The nanobody in this design run covered a charged patch on competence protein ComEA from an unclassified gammaproteobacterium, where a loop near the start of the chain lies beside a mostly acidic helix near its end. All structures and binding effects described here were computed, and none was measured.

The target sequence: MQVADNSMSGSDQTAMESAKVNVNKATVKELMKVKGMSAAKARAMVAYRKKHGDFKSLDDMKNVKGFKKMTDEQMKEMQDQLTVE

The starting nanobody: QVQLVESGGGLVQAGGSLRLSCAASGFTNPVWRMEWYRQAPGKEREGVALITRLGHGTRYADSVKGRFTISRDNAKNTVYLQMNSLKPEDTAVYYCNVPVDLSRNDRENYWGQGTQVTVSA

Predicted starting complex, target first:
């Protein structure tokens, strides 16, 4: 009989993805809830995905304006809170 | 050899509190992102909370925000989950997980054995 209804509400959240901020869907305000994510960085993230399309991996963040100056440590601390899916 | 050992589960009445611990050992790098998951009978495993590898950031599932607090003591390689205002729907086996990024496209997950939390009405 019937299809599994894993999209009944139109939202498909995996276990940890609901706790992480999705860089491809999040608003500037939602991105700013990420520790280490300033307003300027959040705006740059949104601008980047509008211009270049969705992030394919979190590694694409190193191409975003204002992120090149971050240490690997700072980047990883931020990326631990994020997802592309 | 890597080990993750959860403890602190048990039976508690609704509205009560529990504190879970996850002790990590055997990692070559003592700084790891740590995540709590839970799985109720007949349901898929779901993420509950995470803490970043240096402990500066925390994230929570919407269902537990304001009630659960994740923290870590890096000197002890231990992560805690303080669970307050527990509800029957919080009943599950709680697992800790350390995802280790071997490269940008390659990850290894280490899981604990789980600890049972039962919240009675």
């Amino acid at each position: 009989m019937q299809v599994a209804d894993n999209s009944m509400s139109g939202s498909d959240q995996t276990a940890m993805e609901s706790a992480k901020v999705n860089v491809n869907k999040a608003t500037v305000k939602e991105l700013m809830k990420v520790k280490g994510m300033s307003a300027a960085k959040a705006r740059a993230m949104v601008a980047y995905r509008k211009k270049h399309g969705d992030f394919k991996s979190l590694d694409d963040m190193k191409n975003v304006k204002g992120f090149k100056k971050m240490t690997d440590e700072q980047m990883k601390e931020m990326q631990d809170q994020l997802t592309v899916e | 050899q890597v080990q993750l050992v959860e403890s602190g589960g048990g039976l508690v009445q609704a509205g009560g509190s529990l504190r879970l611990s996850c002790a990590a050992s055997g990692f070559t790098n003592p700084v790891w992102r740590m995540e709590w998951y839970r799985q109720a009978p007949g349901k898929e495993r779901e993420g509950v909370a995470l803490i970043t590898r240096l402990g500066h950031g925390t994230r929570y599932a919407d269902s537990v925000k304001g009630r659960f607090t994740i923290s870590r003591d890096n000197a002890k390689n231990t992560v805690y989950l303080q669970m307050n205002s527990l509800k029957p729907e919080d009943t599950a086996v709680y697992y800790c997980n350390v995802p280790v990024d071997l490269s940008r496209n390659d990850r290894e997950n280490y899981w604990g054995q789980g600890t049972q939390v039962t919240v009675s009405a």

In the starting model, the binder's CDR2 loop lay against the helix. Its T52, R53, L54 and H56 all hydrogen-bonded to target E77, while binder R33 and R53 formed salt bridges with target D80. Over at the target's loop, binder E35 paired with K20, and binder L50 rested against M16 and K20. Each step applied a set of replacements to the parent, meaning the best design so far.

The first step combined T52I, R53K, L54D and R104W, and the variant was predicted to be a worse binder than the parent. Isoleucine lacks the hydroxyl that T52 offered target E77, and D54 put a negative charge where leucine had touched target E73 and E77. Either could have hurt, but the variant could not be placed reliably on the target.

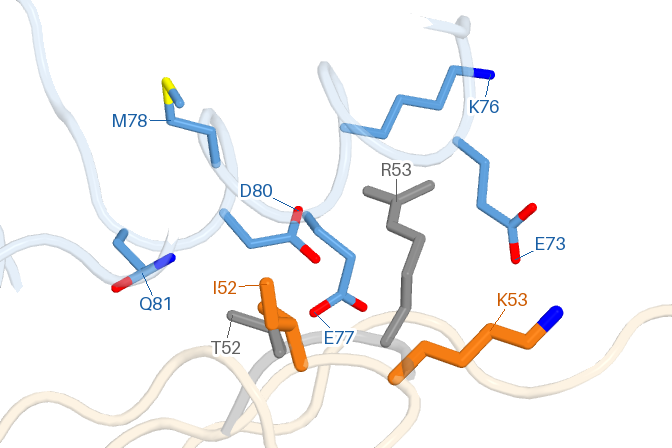
R53K and T52I near target K76, E77, D80 and Q81, with old side chains in gray, new ones in orange and target residues in blue. Here and below, any dashes link polar atoms that lie close in one sampled model; the text counts only contacts that most of the models share.

Carrying E46D, G47S, V48I and G55R, the binder was expected to bind worse than the parent. The three framework positions had only grazed target A15 or M16, and G55 had brushed target E77. Such faint contacts did not explain the loss, and no dependable structure emerged.

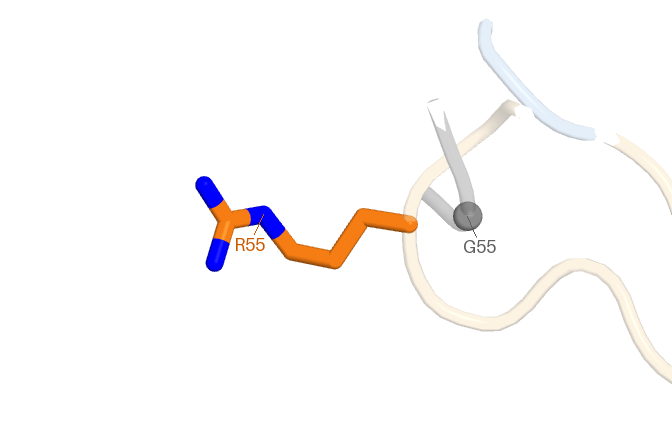
G55R, with no target residue close enough to draw.

With E46T, L54F, R104K and R107Y, predicted affinity went up. T46 now packed against target E17, where a neutral side chain plausibly fitted better than another acid. F54 kept leucine's contacts with target E73 and E77, and K104 stayed at the fringe of target D59. Y107 made no lasting contact, but the replacement removed a positive charge from beside target K20. Binder L50 also gained contact with target Q81. This variant became the parent.

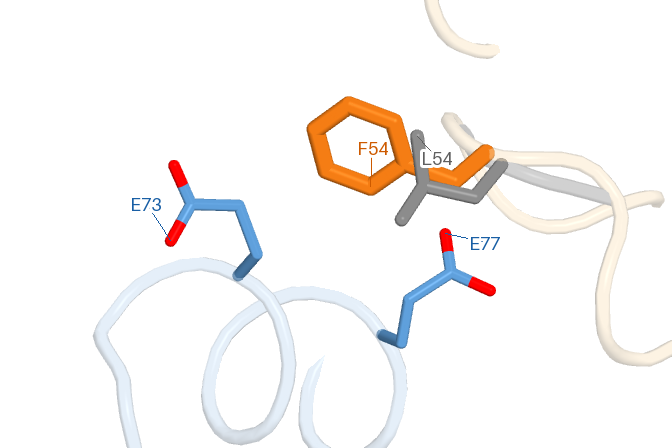
L54F beside target E73 and E77.

For T46I, G47L, F54L and N105H, computed affinity was far lower than the parent's, and the binding geometry was uncertain. Leucine at 54 had been tolerated in the starting design. G47, however, lay alongside target E17, S18 and A19, where there may have been little room for a side chain.

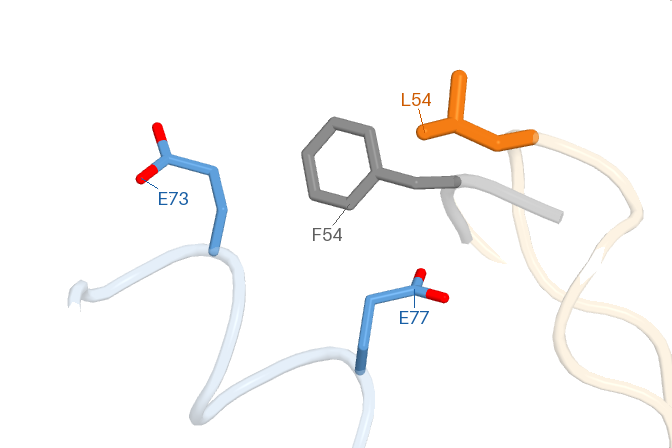
F54L next to target E73 and E77.

The modelled effect of P99V and D101E on binding was strongly positive. Neither CDR3 position had held a steady contact before, and V99 still had none, but E101 formed a salt bridge with target K76. Glutamate is one carbon longer than aspartate, which probably supplied the reach, though V99 may have helped by reshaping the loop. Binder T46 also gained a hydrogen bond to target E17. Both replacements were carried forward.

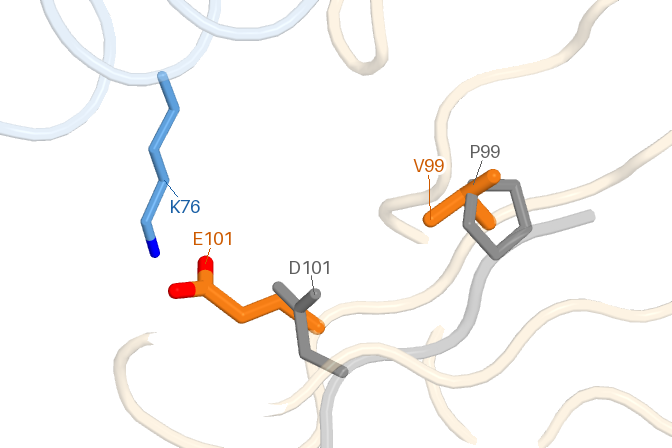
D101E and P99V with target K76.

If tested, a variant with L50F and T52S would be expected to finish far behind the parent. L50 had nestled among target A19, K20 and Q81, and T52 against target E77, D80 and Q81. No reliable complex emerged. A ring may have crowded the first site, while serine offered the second one methyl group less.

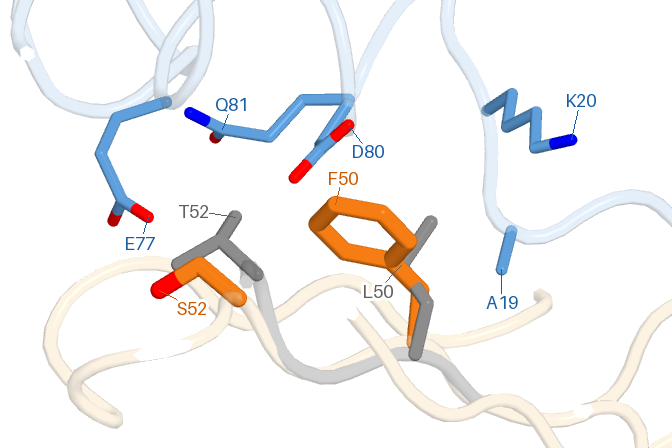
L50F and T52S among target A19, K20, E77, D80 and Q81.

The T46K, A49I, E101L and N105Y variant was predicted to be a far worse binder, with no clear position on the target. Leucine could not reproduce the salt bridge from E101 to target K76, and long lysine replaced the threonine bonded to target E17. The other two positions had made only glancing contacts.

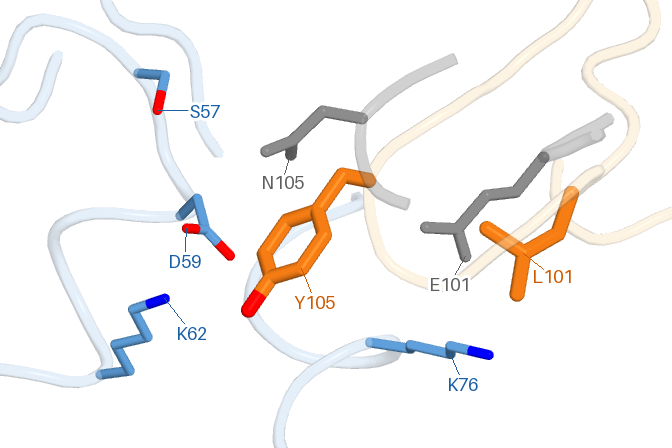
N105Y and E101L with target S57, D59, K62 and K76.

Carrying T46S, V48P, F54W and G55T, the binder was modelled as binding far worse, and its placement was unresolved. T46 and V48 had both leaned on target E17, and proline may have distorted their strand. The other replacements added bulk near target E77.

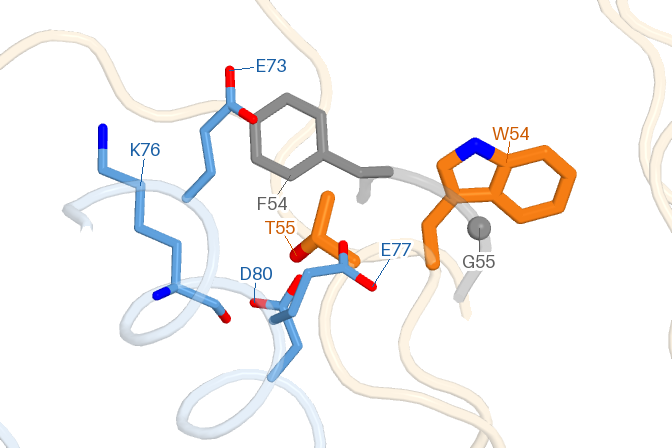
F54W and G55T near target E73, K76, E77 and D80.

With T46V, L50I, R53Q and G55V, predicted affinity dropped sharply. Valine has no hydroxyl to offer target E17, and glutamine lacks the charge that paired R53 with target D80. These lost polar interactions were plausible causes, though there was no trustworthy structure to check.

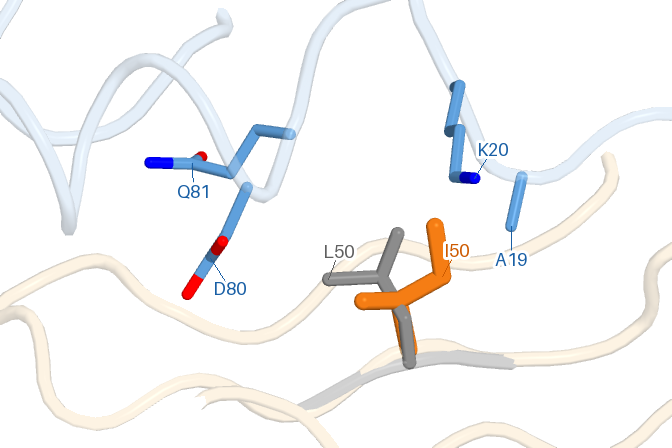
L50I among target A19, K20, D80 and Q81.

For T46K, F54A, G55Y and K104N, computed affinity was far below the parent's, with no settled binding mode. Alanine removed the ring that had lain against target E73 and E77. Asparagine removed the charge of K104, which in this parent formed a salt bridge with target D59.

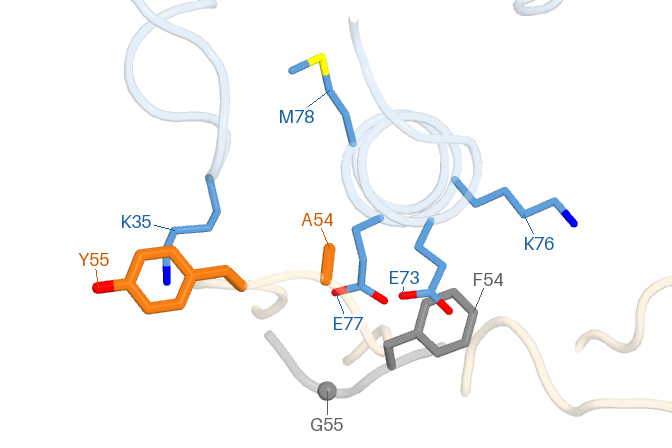
F54A and G55Y near target K35, E73, K76 and E77.

The predicted effect of F54K and N105K was strongly negative, and the complex was poorly defined. F54 had touched target E73 and E77, and N105 had skimmed target S57 and D59, so both lysines looked complementary in charge. Packing against the glutamates' carbon stems may have mattered more than pairing with their tips.

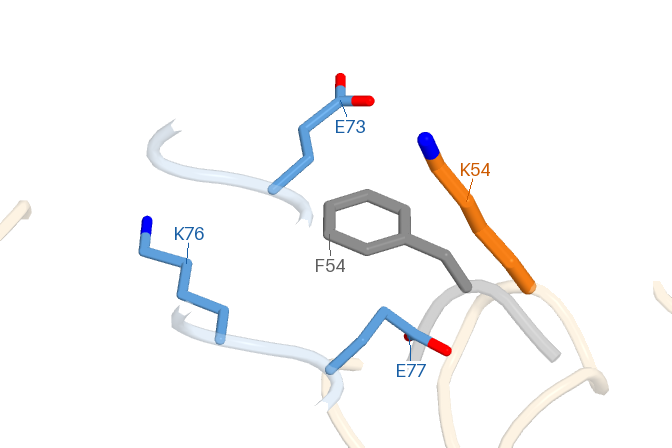
F54K beside target E73, K76 and E77.

In a test, N29D, A49V, L102I and S103G together would be expected to come out ahead of the parent. V49 only brushed target A19, as alanine had, and the other three positions had no persistent contact before or after. The contacts did not explain the gain. All four replacements passed into the new parent.

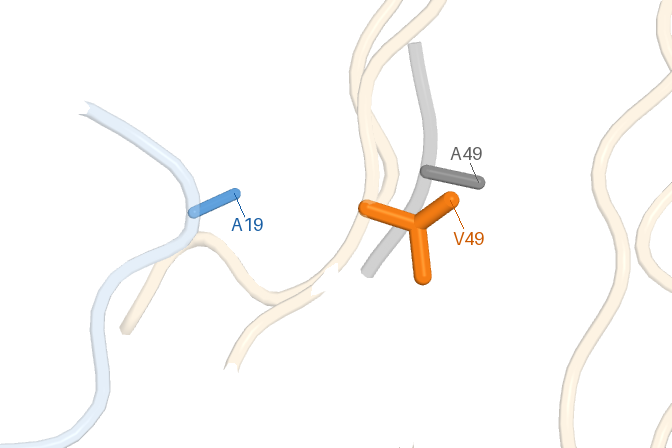
A49V with target A19.

The T46F, L50D, T52W and F54L variant was a far worse binder in the prediction, and could not be docked with confidence. It put an acid where L50 had packed against target A19, K20 and Q81. It also put large rings where compact threonines had met target E17 and E77, possibly crowding both sites.

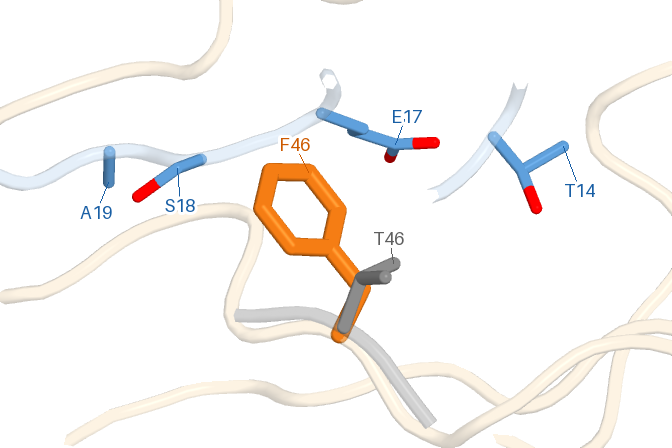
T46F near target T14, E17, S18 and A19.

Carrying T46E, V49A, F54L and D106R, the binder was predicted to bind far worse. L54 kept the contacts with target E73 and E77, and A49 and R106 made no steady ones, but E46 sat near the like charge of target E17. The binder shifted, perhaps because of that repulsion. Its R38 lost a salt bridge to E17, and its V48 lost packing there. Binder G47 traded its backbone hydrogen bond with target A19 for one with E17, while binder Y37 and R45 settled onto target M16.

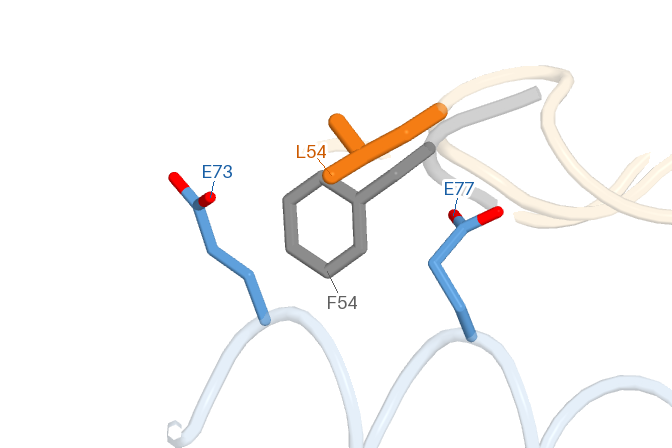
F54L with target E73 and E77.

With T46Y, L50Y, T52N and F54N, predicted affinity fell steeply. All four original residues had packed against the target, from E17 in the loop to E73 and E77 in the helix. With so much changed and no credible structure, the cause could not be narrowed down.

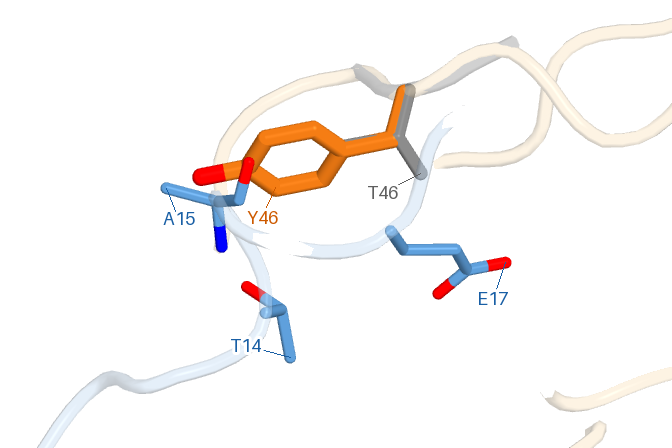
T46Y near target T14, A15 and E17.

For L50E and E101T, computed affinity was much lower than the parent's, and the binder found no convincing position. Threonine gave up the salt bridge to target K76. Glutamate at 50 might in principle have paired with target K20, but it sacrificed leucine's hydrophobic surface.

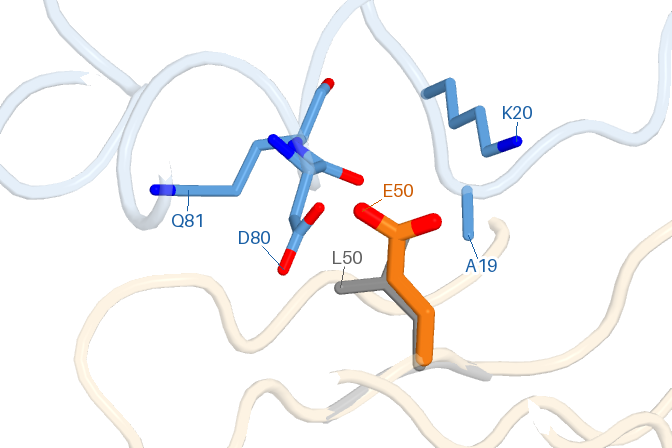
L50E among target A19, K20, D80 and Q81.

The modelled effect of V48I, L50V, R53K and N105D was strongly negative, leaving the interface uncertain. The replacements were chemically mild, but valine may have fallen short of target A19, K20 and Q81. Lysine kept the charge facing target D80 while losing arginine's broad hydrogen-bonding head.

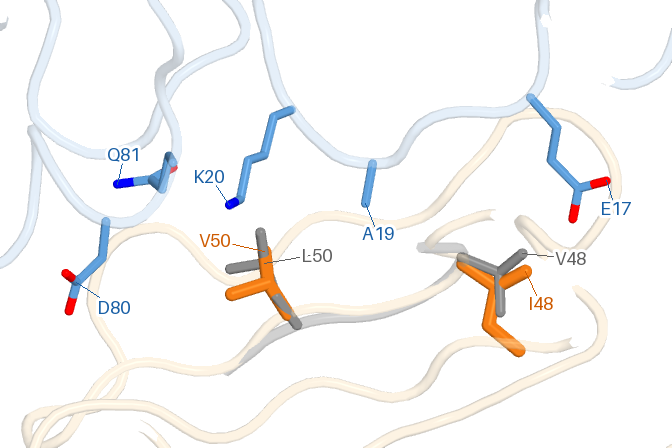
L50V and V48I with target E17, A19, K20, D80 and Q81.

If tested, L50F with G55T would be expected to trail the parent by a wide margin. As in the earlier step with F50, no reliable complex emerged, which suggested limited room between target A19, K20 and Q81. Replacing the flexible glycine near target E77 could also have contributed.

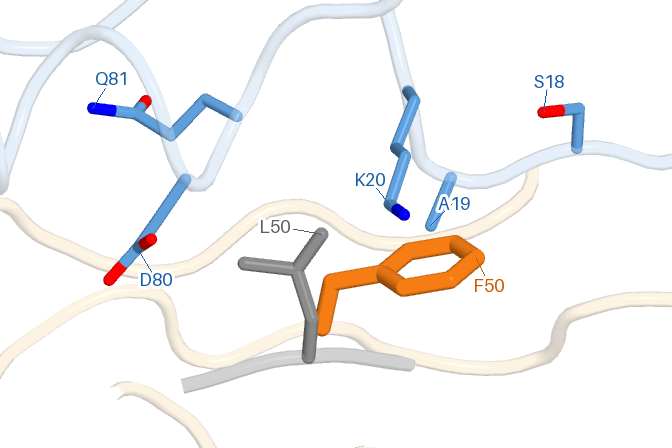
L50F near target S18, A19, K20, D80 and Q81.

The T46S and R53Y variant was predicted to be a far worse binder, with its placement in doubt. Serine offered less surface to target E17. Tyrosine could not replace arginine's salt bridge to target D80, even though it removed a like charge from beside target K76.

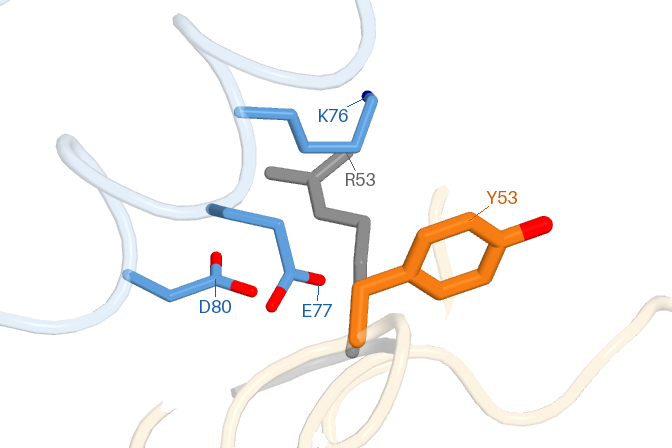
R53Y beside target K76, E77 and D80.

The best design overall carried N29D, E46T, A49V, L54F, P99V, D101E, L102I, S103G, R104K and R107Y. It had a confidently modelled interface and was predicted to bind far better than the starting nanobody.

Its sequence: QVQLVESGGGLVQAGGSLRLSCAASGFTDPVWRMEWYRQAPGKERTGVVLITRFGHGTRYADSVKGRFTISRDNAKNTVYLQMNSLKPEDTAVYYCNVVVEIGKNDYENYWGQGTQVTVSA

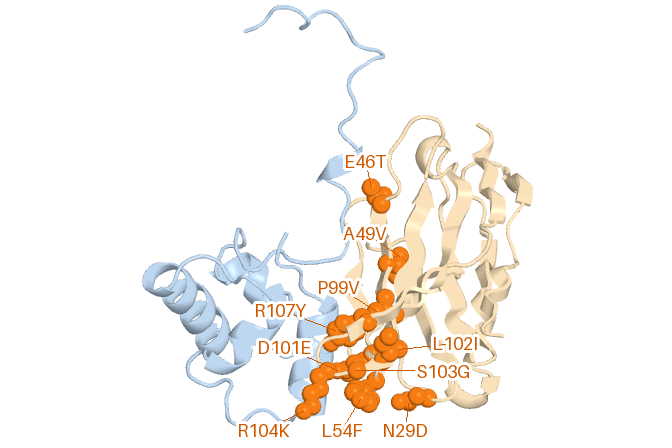
The final complex, with the target in pale blue, the binder in pale orange and side chains that differ from the start as orange spheres.

Because every step changed several residues, the preferences at individual positions remain inferences. Along the target's helix, the predictions favored matched charges with enough reach: binder R33 and R53 for target D80, and binder E101 for target K76. They also favored a CDR2 fitted around target E77, with a small hydroxyl-bearing threonine at 52, phenylalanine at 54, glycine at 55 and backbone hydrogen bonds from 53, 54 and 56. Between helix and loop, binder L50 supplied medium-sized hydrophobic packing, and every variant that replaced it fared far worse.

Along the target's loop, the predictions favored a close approach by the binder's framework. Compact, neutral T46 and V48 packed against target E17, while binder R38 and S63 gave it polar partners. Binder G47 bonded backbone to backbone with target A19, and binder E35 paired with target K20. The predictions argued against acids at binder positions 46, 50 and 54, extra bulk at 46, 47, 50, 52 and 55, and giving up R53 or E101.